# A nanobody against a DUF1376 protein from Cupriavidus metallidurans

Target, a DUF1376 domain-containing protein: MGALILLESLYWRNGALPSQDDLEAHRVARSITPDVWAKVLRLYFPDGRAVHLDDEREKAITKSKASSTNGGKGGRPRKATEKTEDF

Starting nanobody: QVQLVESGGGSVQAGGSLRLSCAASGSSLIIYYMAWFRQAPGKGREGVAVIFNGPRYADAVKGRFTISQDNAKNTLYLQMNSLKPEDTAMYYCAAVYIGSVIRSLSDDAEYSYWGQGTQVTVSS

Structure prediction before any mutation:
């Protein structure tokens, strides 16, 4: 499984990336090099967040609640990212 | 996990140059966002430079300091040119895993790993 697909799946599941230890365990288990891993994280999750996934995940949770009582069980809303800019 | 050790500090006259090094061990630097912080006597610790998606600098050092990273040596650098007395501080290397939620790159609370610091003293 490619690094991006894996990371998006992990993010989707919980609304956030898992801990450093869990992320490194996933990378090692799939023999993903640090170079590829870092490139994907820096490009698609530069501050640990993926806004486009947050939007899609929120839509899916809302739709699931409208059609089922258990629709939101697999995800919790990620805390809104107020700012990523500094310096 | 990653251990950071700074070196290259010292005393220099205003207008001089120093190059700080931060040697990393236990893990590769490429999986961290790497930064330099400094703390002057009686002041809070403030961000100096970070490698995020490219280098970023505090306004006070922009154009004079250059942050860089040598992945083969697993070492972070800070080239400090045109030093001023107000640059006198303890300088720290800091790291945070690239998968971490980061709200402010200049906030020392965002960084998980720190060196012991190296003193830079600039006399007029």
């Amino acid at each position: 499984m490619g690094a991006l697909i894996l990371l998006e799946s992990l993010y989707w599941r919980n609304g956030a990336l898992p801990s450093q230890d869990d992320l490194e365990a996933h990378r090692v288990a799939r023999s993903i090099t640090p170079d590829v891993w870092a490139k994907v994280l820096r490009l698609y999750f530069p501050d640990g967040r993926a806004v486009h996934l947050d939007d899609e995940r929120e839509k899916a949770i809302t739709k699931s609640k409208a059609s089922s009582t258990n629709g939101g069980k697999g995800g919790r809303p990620r805390k809104a990212t107020e700012k990523t800019e500094d310096f | 996990q990653v251990q950071l050790v700074e070196s290259g500090g010292g005393s220099v006259q205003a207008g001089g140059s120093l190059r700080l090094s931060c040697a990393a061990s236990g893990s590769s630097l490429i999986i961290y966002y790497m930064a330099w912080f400094r703390q002057a006597p009686g002041k809070g610790r403030e961000g100096v430079a970070v490698i995020f998606n490219g280098p970023r600098y505090a306004d006070a050092v922009k154009g004079r300091f250059t942050i860089s990273q040598d992945n083969a040596k697993n070492t972070l650098y800070l080239q400090m040119n045109s030093l001023k007395p107000e640059d006198t501080a303890m300088y720290y290397c800091a790291a945070v895993y690239i998968g971490s939620v980061i709200r402010s790159l200049s906030d020392d609370a965002e960084y998980s790993y720190w060196g012991q610091g190296t003193q830079v003293t600039v006399s007029s």

The site comprised a helical face, including target Q20, L23, E24, P34, W37, L41 and R42, a loop from F45 to R49, and the C-terminal tail from E82 to F87. Numbering is sequential along each chain and follows no antibody scheme. All structures and binding effects here were computed, and none was measured.

## The helical face and adjoining loop

The first candidate was Y32V + Y57W. Binder Y32 hydrogen-bonded to target Q20 and, through its backbone, R42, while binder Y57 grazed target F87. With these changes, predicted binding weakened sharply. No reliable pose emerged. Valine cannot hydrogen-bond through its side chain, but the bulkier tryptophan may also have contributed.

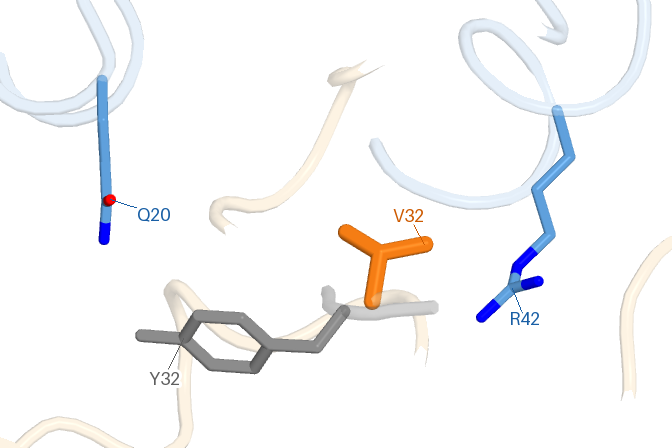
Y32V laid onto the earlier design's pose near target Q20 and R42, with the old side chain gray, the new one orange and target residues blue. Dashes in these pictures mark polar contacts in a single prediction; the description keeps to bonds found in a majority of the models.

In N53S + Y97F, binder N53 had hydrogen-bonded to the target's R42 backbone. Binder Y97 had rested on target Q20, L23 and E24, hydrogen-bonding to E24 and W37. After these changes, the nanobody likely bound far more loosely. Its placement became uncertain, perhaps because serine has less reach and phenylalanine lacks the hydroxyl.

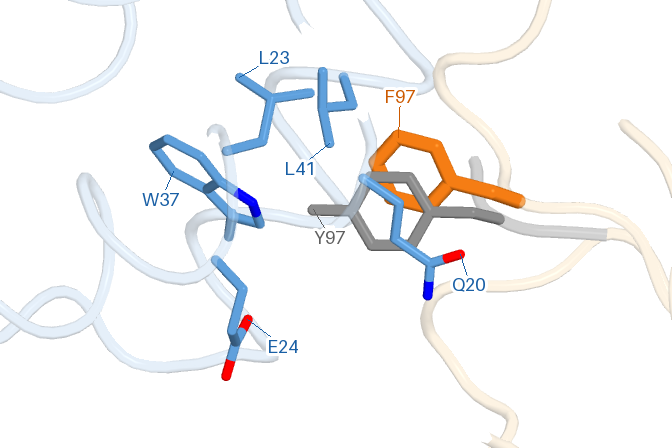
Y97F with target Q20, L23, E24, W37 and L41.

Next came A58H + G99F. Binder A58 brushed target F87, and binder G99 lay lightly against target L17, L23, L41 and G48. According to the structural model, the pair greatly decreased binding. No convincing complex formed. Leucines might seem to invite a ring, but there may have been no room for one.

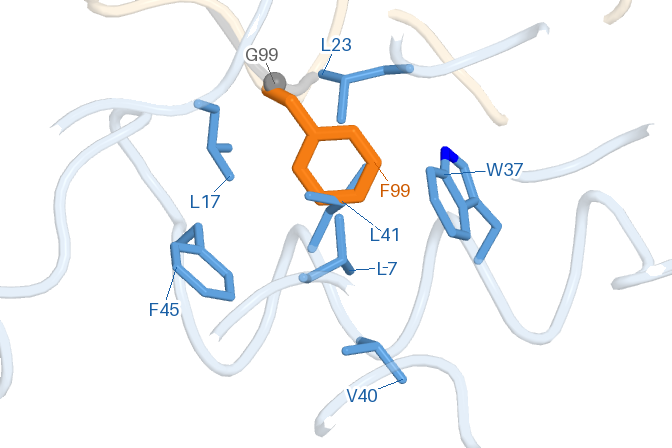
G99F laid onto the earlier design's pose among target L7, L17, L23, W37, V40, L41 and F45.

Y32K + I102L revisited binder Y32, the partner of target Q20 and R42. It also changed binder I102, which packed on target D47 and made backbone hydrogen bonds to D47 and R49. The computed call was much worse. The pose was again undetermined. Lysine near target R42 could be repelled, and leucine's different branching could disturb the backbone pairing.

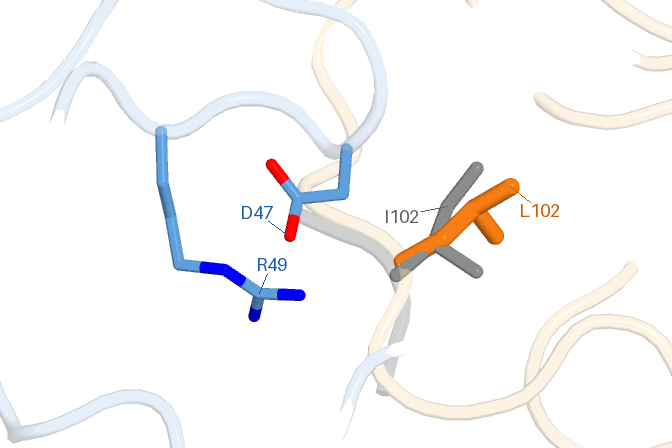
I102L laid onto the earlier design's pose beside target D47 and R49.

In I98V + V101R, binder I98 had packed on target A38, L41 and R42, and binder V101 on target R49. Set against the running best, this variant was a stronger predicted binder, and it took over. V98 kept the same partners. R101 still lay on R49, despite their like charges, and formed a salt bridge with target E82. Binder R56 now packed on target F87, and binder R103 paired its backbone with target T84. Securing the tail plausibly explained the gain, though neither change was tested alone.

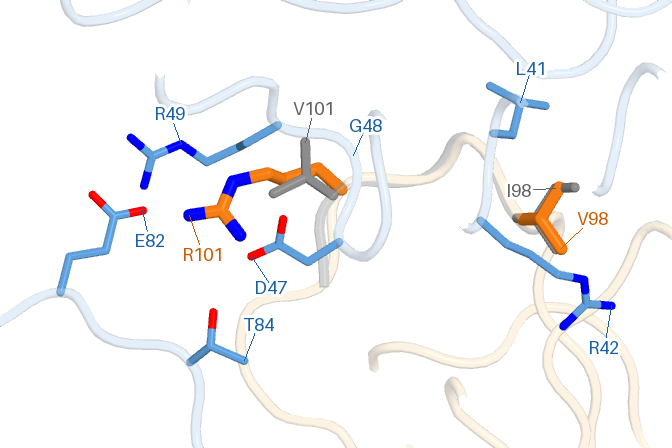
I98V + V101R with target L41, R42, D47, G48, R49, E82 and T84.

## Around target R42, P46 and G48

Building on that design, Y33V + S106Y replaced binder Y33, which packed on target R42 and P46 and hydrogen-bonded to the P46 backbone, and binder S106, which lay against target F87. With both applied, modelled binding weakened greatly. Neither new residue held a steady contact, and binder V50 and R56 left F87. Valine was probably too short, while tyrosine may have crowded the tail.

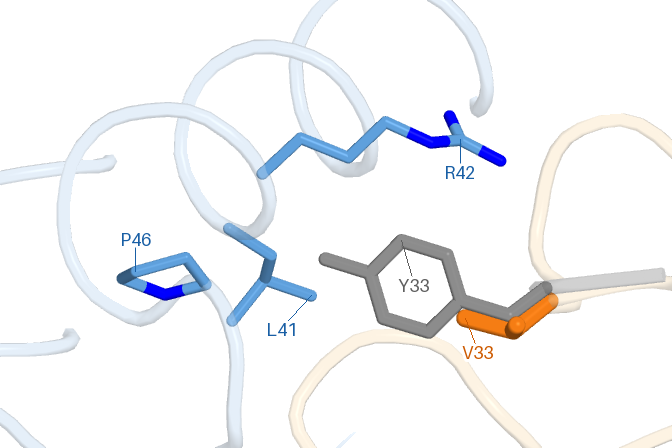
Y33V near target L41, R42 and P46.

G99R + R103K changed the binder glycine beside the target's leucines and the binder arginine whose backbone paired with target T84. Afterwards, the nanobody likely bound much more loosely. It found no dependable pose. Arginine would bring both bulk and charge into a close, hydrophobic spot.

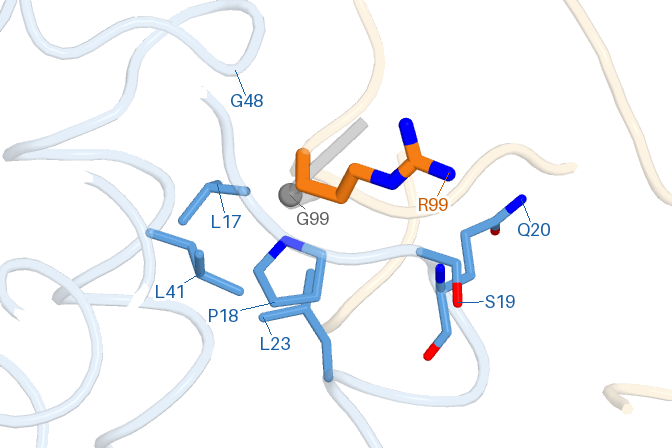
G99R with target L17, P18, S19, Q20, L23, L41 and G48.

Y33I + R103K again altered the binder's contacts with target R42, P46 and T84. The model predicted a large decrease in binding. I33 had no stable partner, K103 only skimmed target E82, K83 and T84, and binder I102 stopped packing on target D47. Preserving hydrophobicity at one position and charge at the other was apparently insufficient.

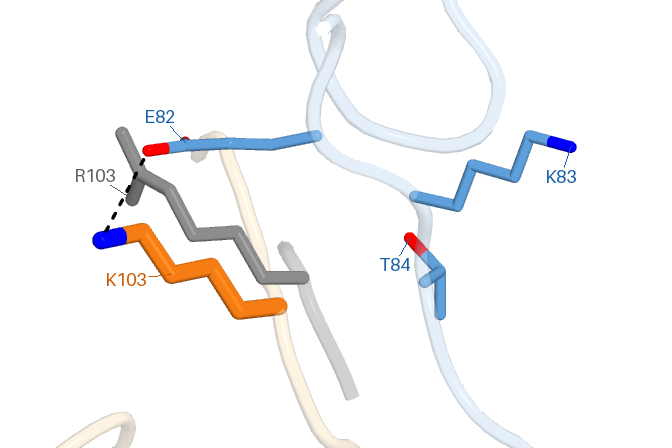
R103K beside target E82, K83 and T84.

F52Y + Y97F added a hydroxyl to binder F52, which packed on target P46 and D47, and removed one from binder Y97, the partner of target E24 and W37. The predicted call was far worse. Y52 hydrogen-bonded to D47, and binder Y32 regained a bond to target Q20 that had lapsed in the running best. However, F97 packed on target Q20, L23 and L41 without hydrogen bonds, and binder I31 and Y33 lost target P34 and P46, respectively. Both Y97F candidates fared badly, suggesting that this hydroxyl mattered, without isolating it.

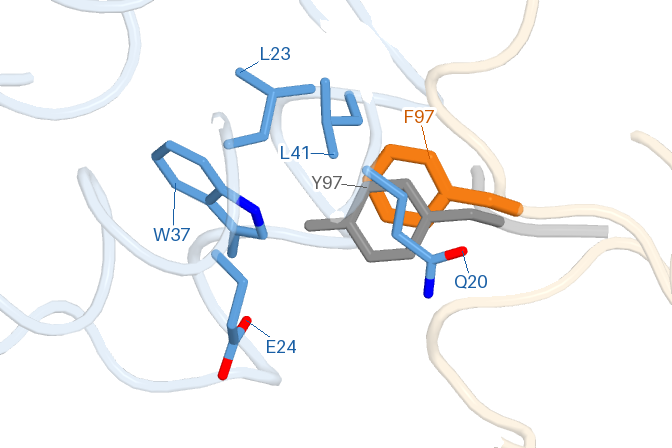
Y97F among target Q20, L23, E24, W37 and L41.

In Y32W + Y33T, binder Y32 had offered a backbone hydrogen bond to target R42, and Y33 had covered R42 and P46. This variant was a much weaker predicted binder than the running best. W32 merely brushed target Q20 and R42, and T33 made no lasting contact. Binder F52 and S100 also lost their hold on the target's P46–G48 stretch, so the tyrosines may have positioned their neighbours.

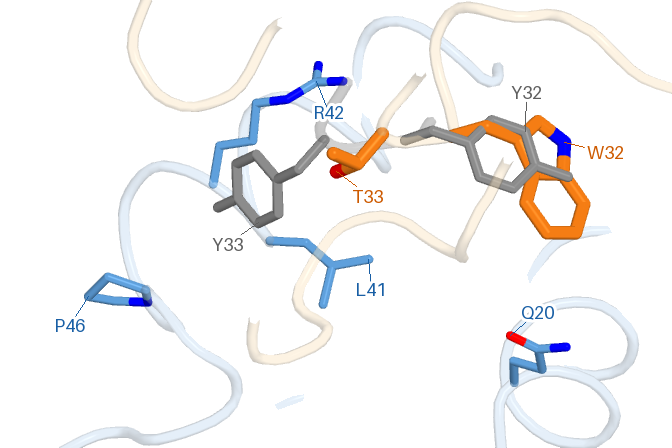
Y32W + Y33T with target Q20, L41, R42 and P46.

V50K + G99S changed binder V50, which packed on target F87, and binder G99, close to the target's leucines and G48. With this pair, computed binding weakened markedly. K50 only grazed target E85. S99 gained a backbone hydrogen bond to G48, but binder Y32 and Y33 lost contacts with target R42. Lysine may have suited F87 poorly. Position 99 may also need glycine's tiny size or backbone freedom, which would fit all its substitutions.

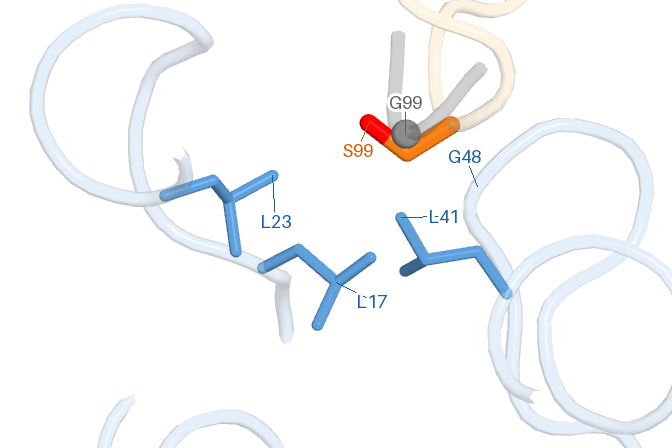
G99S near target L17, L23, L41 and G48.

## The tail and the edges of the site

In L29W + V50D, binder L29 had made only glancing contact with target R42, while binder V50 sat against target F87. After these changes, the nanobody likely bound far more loosely. The pose shifted, neither new residue engaged steadily, and packing on target P46 and F87 was lost. Either charge at position 50 accompanied a large loss, consistent with F87 preferring a nonpolar neighbour.

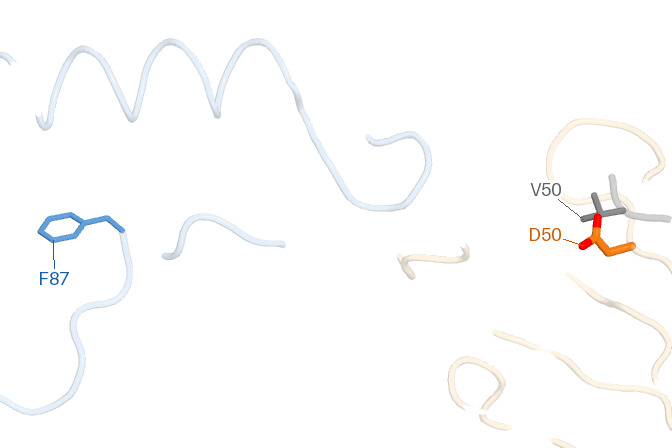
V50D near target F87.

Y33S + Y113M replaced binder Y33, on target R42 and P46, and binder Y113, hydrogen-bonded to target Q20. In the structural model, this greatly decreased binding. S33 had no consistent contact, M113 just brushed Q20, and binder F52 and S100 again released the target loop. Like valine, isoleucine and threonine, serine probably lacked tyrosine's reach.

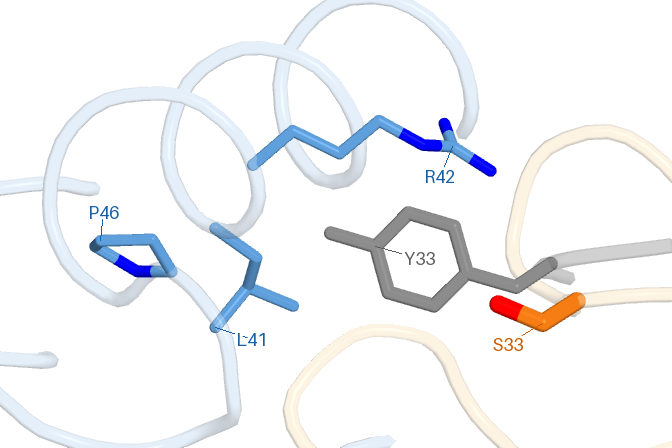
Y33S near target L41, R42 and P46.

In I31L + L105R, binder I31 had packed on target P34 and binder L105 on target F87. The computed call was better, making this the running best. L31 stayed on P34. R105 formed a salt bridge with target D47, packed on D86 and hydrogen-bonded to it through the backbone, despite nearby target K83. Binder Y32 recovered its bond to target Q20, and F52 gained a backbone bond to target R42. Bridging loop and tail may have driven the gain, although I31L could have contributed. Binder Y33 and F52 both left target P46, so that contact appeared dispensable.

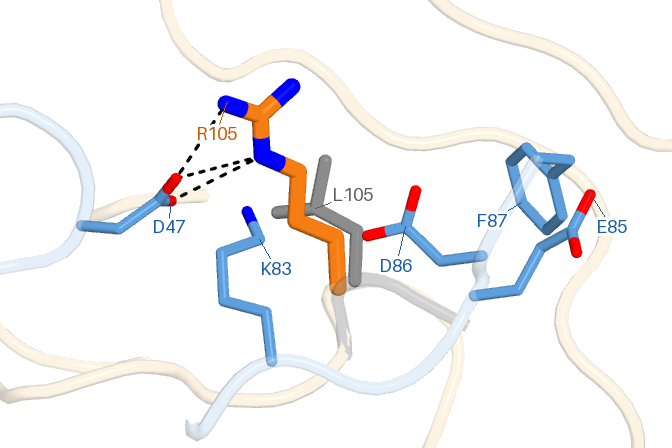
L105R with target D47, K83, E85, D86 and F87.

On this new background came G54T + S106G. Binder G54 had no regular partner, and binder S106 packed on target F87. The variant was a roughly equivalent predicted binder, and the running best stayed. T54 remained unengaged, and G106 only brushed F87. Binder R101 lost hydrogen bonds to target Y11 and G15, and I102 lost its bond to target R49. The contacts did not explain why this cost so little.

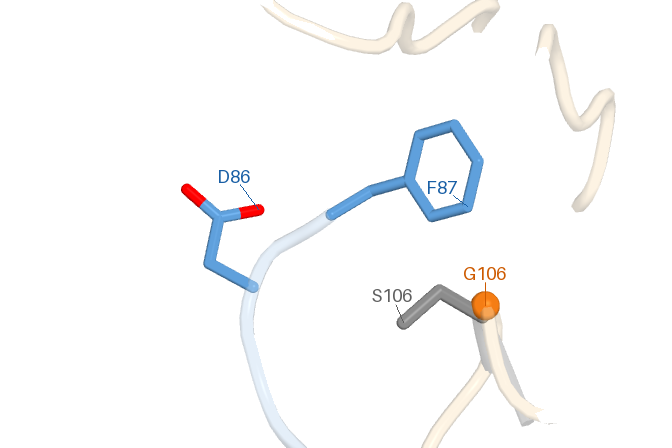
S106G beside target D86 and F87.

D108P + E110D changed two acidic binder residues, neither in steady contact with the target. With them applied, predicted binding persisted about unchanged, and they were not kept. Both replacements also stayed off the target, which probably explained the tolerance.

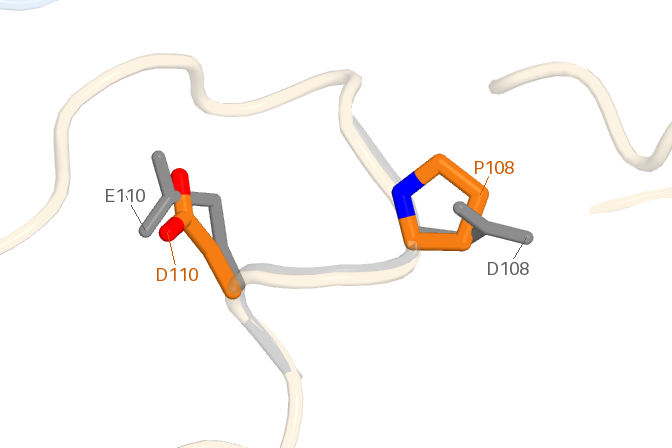
D108P + E110D, with no target residue close enough to draw.

## What this target wants

The overall best carried I31L + I98V + V101R + L105R. It was predicted to bind far better than the start, with a confidently modelled interface.

Final sequence: QVQLVESGGGSVQAGGSLRLSCAASGSSLILYYMAWFRQAPGKGREGVAVIFNGPRYADAVKGRFTISQDNAKNTLYLQMNSLKPEDTAMYYCAAVYVGSRIRSRSDDAEYSYWGQGTQVTVSS

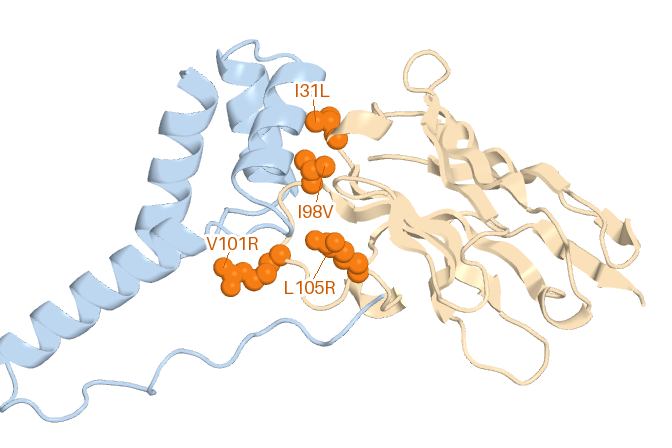
The whole final complex, target pale blue and binder pale orange, with side chains that differ from the start as orange spheres.

On the helical face, the predictions favored tyrosines at binder positions 32, 33, 97 and 113, serving target Q20, E24, W37 and R42. Aliphatic side chains suited binder 30, 31 and 98, against target P34, A38, L41 and R42. Binder N53 bonded to the R42 backbone, and glycine remained the preferred residue at 99.

Along the loop and tail, they favored backbone pairing through binder S100, I102 and R103, arginines at 101 and 105 reaching target E82 and D47, and nonpolar V50 against target F87.

The predictions argued against shortening Y33, removing Y97's hydroxyl, replacing Y32, enlarging G99, charging position 50 or swapping R103 for lysine. Because every change came with a partner, these preferences remain inferences, best supported where a position was tried repeatedly.